# Fitting a helical minibinder to a MaoC domain

An exposed β-sheet poses an awkward chemical problem. Small and nonpolar residues lie among charged ones, so a binder must cover the surface closely while compensating the polar groups it takes away from water. Here the sheet belongs to a bacterial MaoC domain-containing protein, and a 69-residue minibinder meets it with two helices.

Target sequence: MTLWFDDLVVGRSWSSPSRTITEADVGAFAGLTGDRFPLHTSEEFAKGTPFGTRIAHGLLGLSFAHGLMWARTGELDQSVIAFLGISDWRFTAPIHFGDTLHVDYAVTARRPSSSHSDRGTVEFEVHVVNQHGTVVQHGLKSMLISKEHAA

Starting binder: GLSEEQKKRIRILIRFIEYMSEDRVKRFFEEYMRAGGPRPVFVEILKKYINKEISKEEAIEELEKLLKS

In silico complex, binder last:
């Protein structure tokens, strides 16, 4: 069932399904993006860092968060017009290989478009949470969302 | 008592308050009130927090009590 702008009331919240981060995921992300920094790719290098072992890229975590928000039955597939931005995104704990992540998110603001009556901006507070309940990343995600019917 | 869905929303809110700055909590509260929706008990807890009547820790404790009621 499609979620339209008017369904995204401030305070409404969701939890995504979980996904385990694997060595293969990190390898694929390194290959796709070209970010082969040895903290993500060399266990010997990572042993010498405060992390003590390889960790996933911070941006992999952000990318997973975006994808996990859409894992819920495609409820925004027809209503999202555009992804407007990410702000105040913080990387607060490492993602280790084998961590199982989910995303908790909520509508924290919305604003009808002043120039188009059929849409508005919706802001989500997003938390990336590991298997221990630790928030490893958090921030704001803004989207342009269509109304079901124009006024 | 609270439904399981209502409890999940409170757990998410507790986590958000823990990690949000006071300014972001205030903005969320103002947007919630502008929307004109229902005023569940967590709204009063947030109001006390942004008005500096209680600390972040105290707000989290009060919200946690809602999970046990």
């Amino acid at each position: 069932m499609t979620l339209w702008f008017d369904d995204l009331v401030v305070g409404r919240s969701w939890s995504s399904p979980s996904r385990t981060i694997t060595e293969a995921d990190v390898g694929a992300f390194a290959g796709l993006t070209g970010d082969r920094f040895p903290l993500h790719t060399s266990e010997e290098f990572a042993k010498g860092t405060p992390f003590g072992t390889r960790i996933a890229h911070g941006l992999l975590g952000l990318s997973f968060a975006h994808g996990l928000m859409w894992a819920r039955t495609g409820e925004l597939d027809q209503s999202v017009i555009a992804f407007l931005g990410i702000s105040d995104w913080r990387f607060t704990a490492p993602i280790h290989f084998g961590d199982t992540l989910h995303v908790d998110y909520a509508v924290t603001a919305r604003r009808p478009s002043s120039s188009h009556s059929d849409r508005g901006t919706v802001e989500f507070e997003v938390h990336v949470v590991n298997q221990h309940g630790t928030v490893v990343q958090h921030g704001l995600k803004s989207m342009l969302i269509s109304k079901e019917h124009a006024a | 008592g609270l439904s399981e869905e209502q409890k999940k929303r409170i757990r998410i809110l507790i986590r958000f308050i823990e990690y949000m700055s006071e300014d972001r909590v205030k903005r969320f509260f103002e947007e919630y009130m502008r929307a004109g929706g229902p005023r569940p008990v967590f709204v009063e807890i947030l109001k006390k927090y942004i008005n500096k009547e209680i600390s972040k820790e105290e707000a989290i404790e009060e919200l946690e009590k809602l999970l046990k009621s």

All structures and verdicts on binding are computed predictions, untested by experiment. Mutations are always in the binder. Each mutant is compared with the parent sequence, the best design so far, which changes only where stated.

## The start and middle of helix 2

What does R to N at position 24 do? Predicted affinity falls. In the parent sequence, R24 forms a salt bridge with target E125 and rests against target L140, whereas the mutant cannot be placed reliably. Asparagine is short and neutral, so it probably replaces neither interaction.

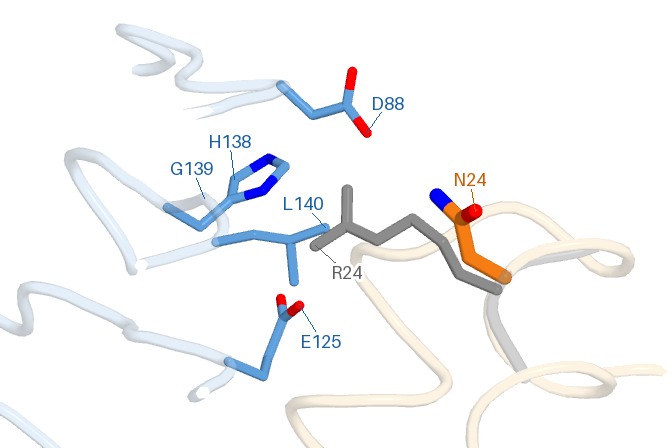
R to N at position 24, overlaid on the parent pose, with the old side chain gray, the new one orange and target residues, including E125 and L140, blue. Here and below, any dashes link polar atoms that lie close in one sampled model; the text counts only contacts that most of the models share.

How does R to Q at position 24 fare? It too scores below the parent sequence, and its placement is uncertain. Glutamine reaches farther than asparagine but is still uncharged, which suggests that polarity alone cannot replace the pairing with target E125.

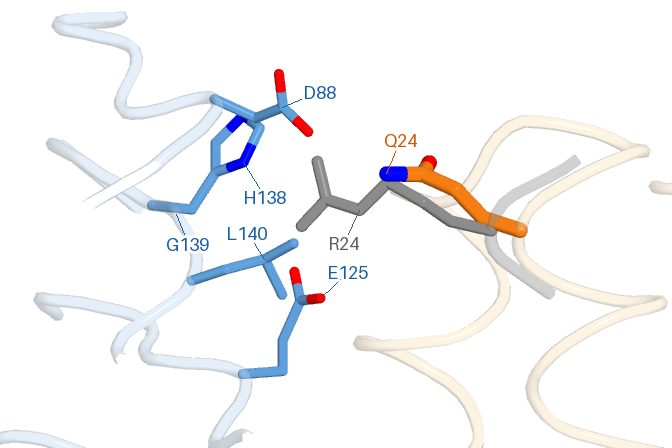
R to Q at position 24, near target E125 and L140.

What follows from E to N at position 31? The mutation is predicted to be harmless, but is not kept. Binder N31 retains the contact with target A109, touches target V10 and hydrogen-bonds to the backbone of target T108. Added contacts need not bring a net benefit.

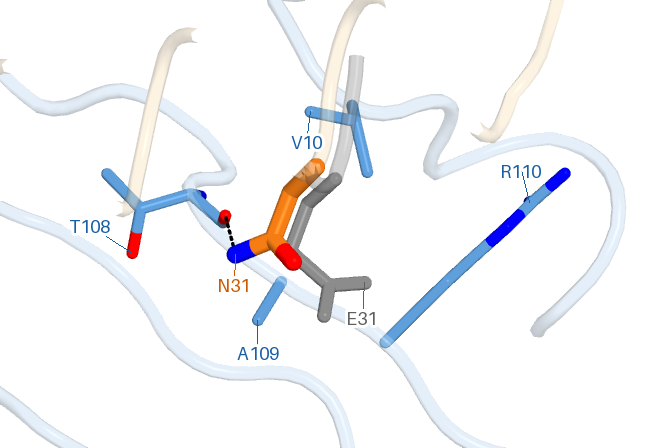
E to N at position 31, with target V10, T108 and A109.

## Basic residues on both helices

What if R to N at position 9 accompanies R to N at position 24? The result is a predicted loss, with no dependable pose. Binder R9, in helix 1, only grazes target S13 in the parent sequence, while R24 pairs with target E125. The mutation at 24 is unfavorable alone and may suffice to explain this.

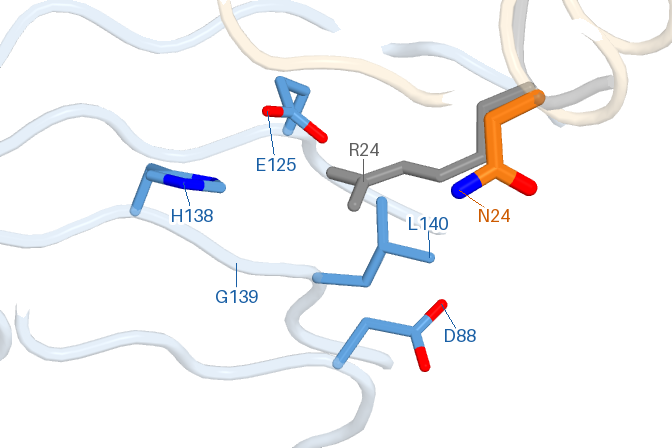
R to N at position 24 in the double mutant, near target E125 and L140.

Does K to R at position 8 matter? Predicted affinity stays about level. Binder K8, in helix 1, only brushes target S15, and arginine preserves its charge. The mutant's pose is too uncertain to assign new contacts.

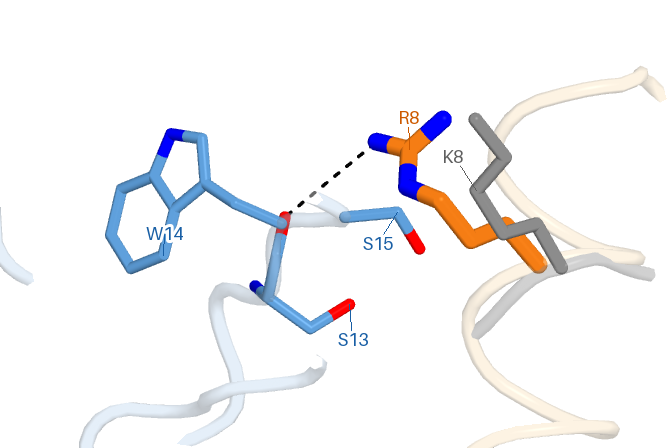
K to R at position 8, beside target S13, W14 and S15.

## The later turns of helix 2

What comes of A to D at position 35? Predicted affinity rises sharply, and this mutant becomes the parent sequence. Alanine has no lasting contact here. Aspartate forms a salt bridge with target R110, lies against target V10 and hydrogen-bonds to its backbone, while binder R34 gains contact with target R111. The carboxylate probably anchors this part of the helix by satisfying a charge and a backbone donor together.

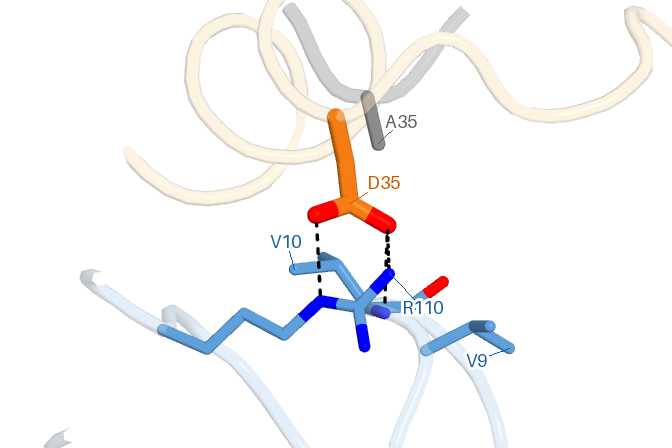
A to D at position 35, with target V9, V10 and R110.

How do E to N at position 31 and Y to F at position 32 perform together? They give a large predicted loss. In the current parent sequence, E31 has a salt bridge with target R111, which N31 trades for a hydrogen bond to the target T108 backbone. Binder F32 holds target V10 but loses G11, and binder R34 leaves target R111. The salt bridge was absent from the starting design, which may explain why asparagine was tolerated there.

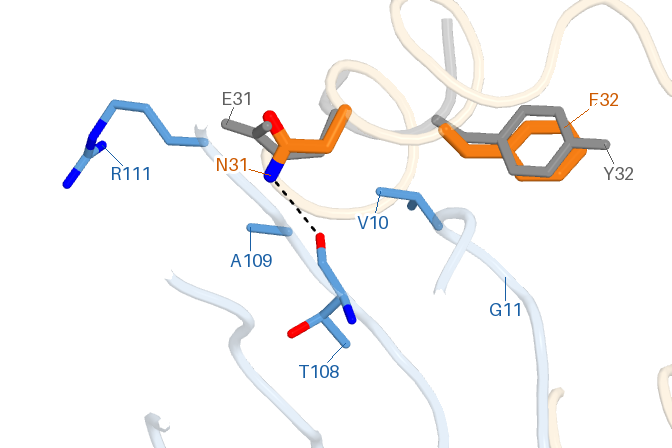
E to N at position 31 and Y to F at position 32, with target V10, G11, T108 and R111.

And Y to F at position 32 alone? It is predicted to be harmful, though less so than the pair. Without its hydroxyl, the ring again keeps target V10 and loses G11. Tyrosine's extra reach seems useful, and the comparison suggests that the mutation at 31 adds a cost of its own.

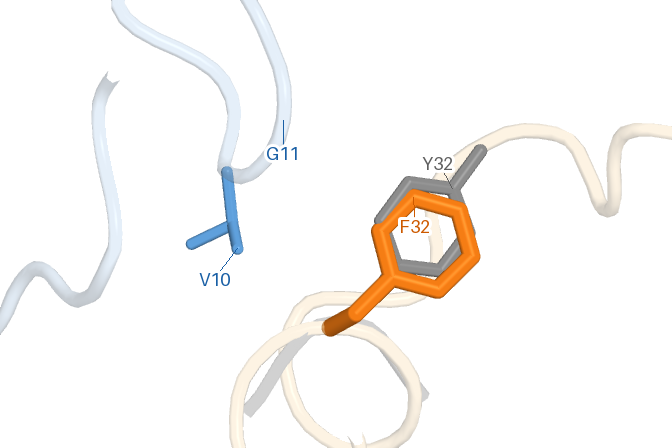
Y to F at position 32, beside target V10 and G11.

## The end of helix 1

What happens with F to I at position 16 plus Y to E at position 19? The mutant scores above the parent sequence, and both mutations carry forward. Binder I16 covers the same target residues as phenylalanine: D104, Y105, A106, E125 and H127. Binder E19, like tyrosine, meets target H127 and V135.

Elsewhere, binder R9 gains a backbone hydrogen bond to target S13, binder L13 reaches target G11, and binder R15 leaves target V129 and V135. Smaller side chains may let the helix settle better, but neither mutation can be credited separately.

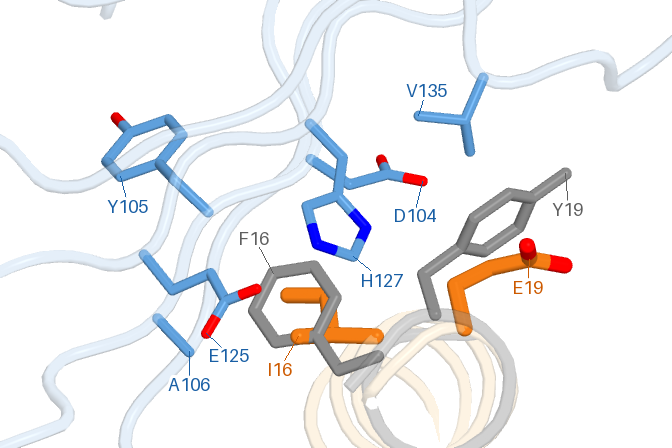
F to I at position 16 and Y to E at position 19, with target D104, A106, H127 and V135.

Where does E to H at position 19 lead? To a predicted gain, so H19 joins the parent sequence. Histidine keeps target V135 but not H127, and binder I16 loses target E125. These contacts do not explain the gain, although removing a negative charge near an acidic stretch of the target might help.

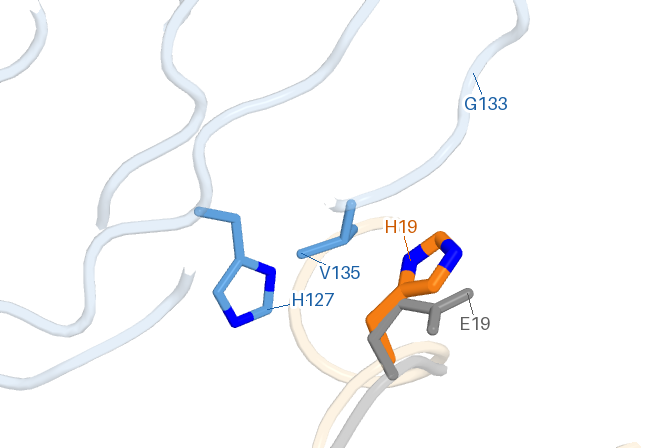
E to H at position 19, with target H127, G133 and V135.

## Across the two-helix face

What is the effect of R to K at position 34? Predicted affinity hardly moves, and arginine stays. Lysine gives up direct contact with target R111 but leaves a positive charge nearby, so that helix 2 contact appears to contribute little.

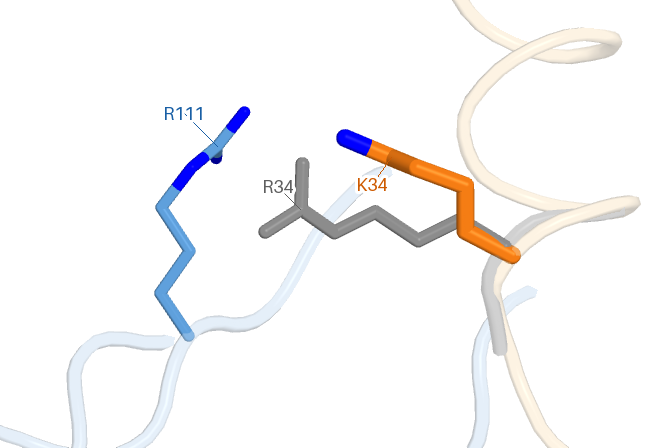
R to K at position 34, beside target R111.

How does helix 1 respond to I to R at position 12? Predicted affinity falls. Isoleucine lies across target S13, W14, S15 and D104. Arginine adds a hydrogen bond to the target S13 backbone but loses D104, despite their opposite charges. A compact, branched hydrocarbon probably fits better than a long, flexible cation.

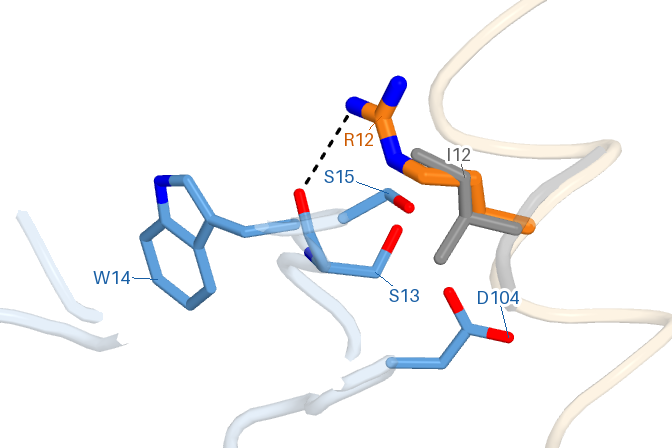
I to R at position 12, with target S13, W14, S15 and D104.

What about L to A at position 13? This mutant scores far below the parent sequence. Leucine covers target G11, which alanine fails to reach, and the binder shifts. Its R9 and I12 lose their hold on target S13, while its R15 picks up target H127 and V135 and its I16 regains target E125. Because glycine has no side chain, the binder probably has to supply the bulk here.

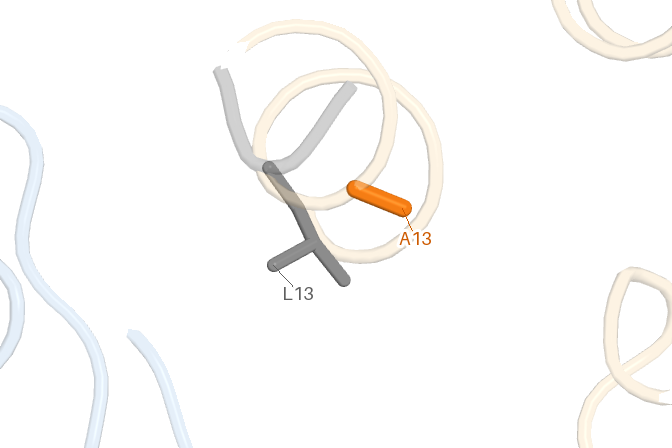
L to A at position 13, with the parent binder overlaid on the mutant's pose.

Does R to K at position 27 change anything? It is predicted to be harmless, and is not adopted. Binder R27, in helix 2, pairs with target E123 in the starting design but now has no stable partner. Lysine sits near the like charge of target R111 at no evident cost.

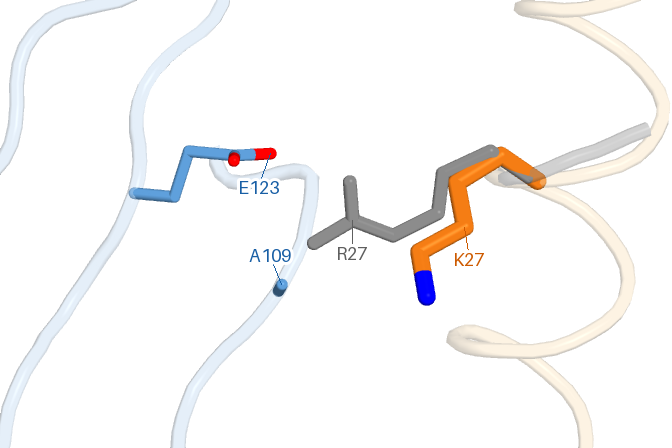
R to K at position 27, with target A109 and E123.

What results from R to Y at position 9? Predicted affinity falls steeply. Although close to positive target R12, arginine makes a backbone hydrogen bond to target S13. Tyrosine instead lies on target G11 and A106 in an altered pose. Binder E5 moves onto target R12 and S13, and binder I12 loses target S13, W14 and S15. The ring seems to find its new site at the expense of helix 1's alignment.

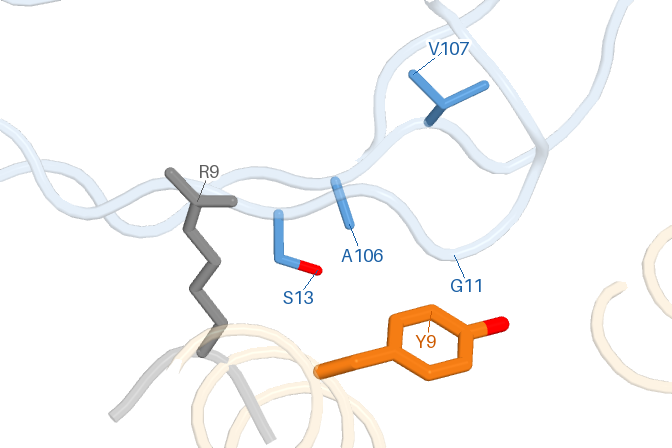
R to Y at position 9, with the parent binder overlaid on the mutant's pose near target G11, S13 and A106.

How does F to M at position 28 compare? It is predicted to be very harmful. From helix 2, phenylalanine spans target V10, G11 and T108, whereas methionine finds no consistent contact. Binder E31 picks up target T108, but binder R24 loses its salt bridge with target E123. Both side chains at 28 are nonpolar, so the ring's broad, rigid shape is probably what counts.

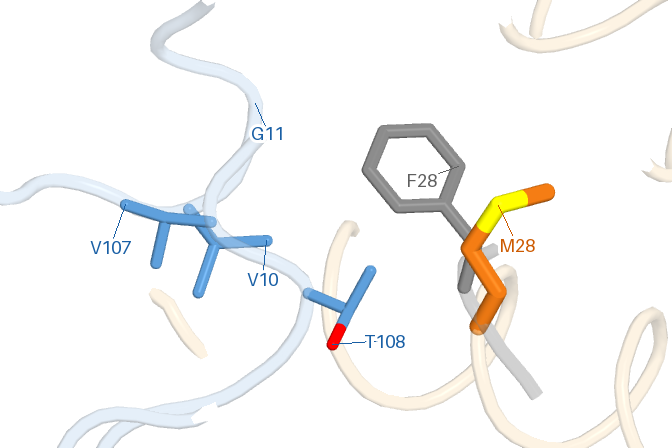
F to M at position 28, with target V10, G11 and T108.

What do H to Q at position 19 and R to L at position 24 do together? They bring a large predicted loss and leave the pose unresolved. In the parent sequence, H19 touches target V135, while R24 pairs with target E123 and E125, hydrogen-bonds to target T108 and rests on target L140. Leucine cannot make those polar interactions. That fits the other mutants at 24, though glutamine's share cannot be separated.

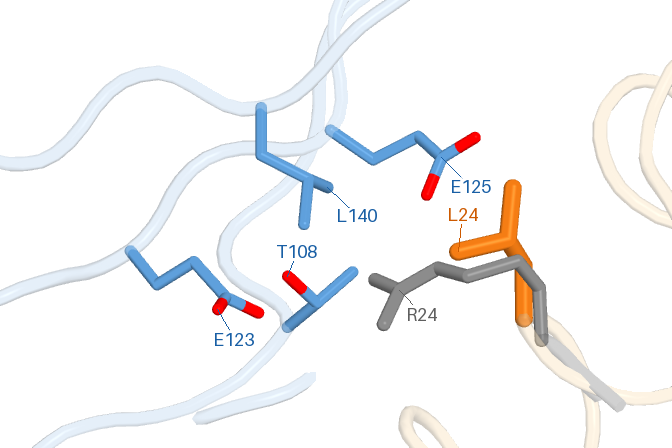
R to L at position 24, overlaid on the parent pose near target T108, E123, E125 and L140.

## The whole interface

The best design carries F to I at position 16, Y to H at position 19 and A to D at position 35. It scores far above the start, with a confidently predicted interface.

Final binder: GLSEEQKKRIRILIRIIEHMSEDRVKRFFEEYMRDGGPRPVFVEILKKYINKEISKEEAIEELEKLLKS

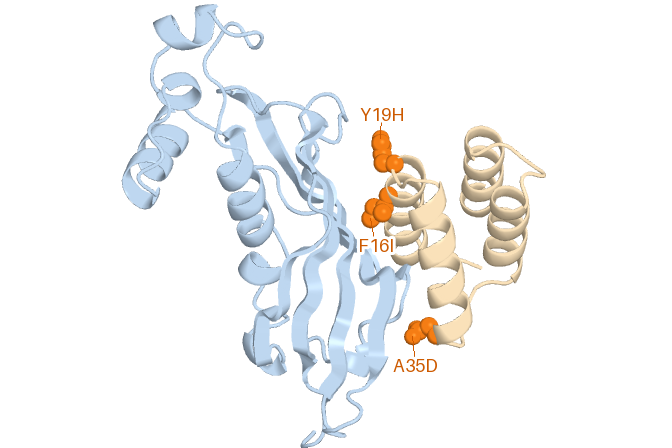
The final complex, with the target pale blue, the binder pale orange and side chains that differ from the start as orange spheres.

On helix 2, the predictions favor matched charges: arginine at 24 for target E123 and E125, aspartate at 35 for target R110 and the V10 backbone, and probably glutamate at 31 for target R111. Among these, they favor phenylalanine at 28 and tyrosine at 32 over the target's V10 region.

On helix 1, they favor branched nonpolar side chains at 12 and 13, facing the target strand from G11 to S15, and arginine over tyrosine at 9. Histidine suits 19, and isoleucine fits at 16, though it is untested alone. Exchanging lysine and arginine at 8, 27 or 34 makes little difference.

The predictions argue against neutralizing binder position 24, charging 12, shrinking 13, and removing the ring at 28 or the hydroxyl at 32.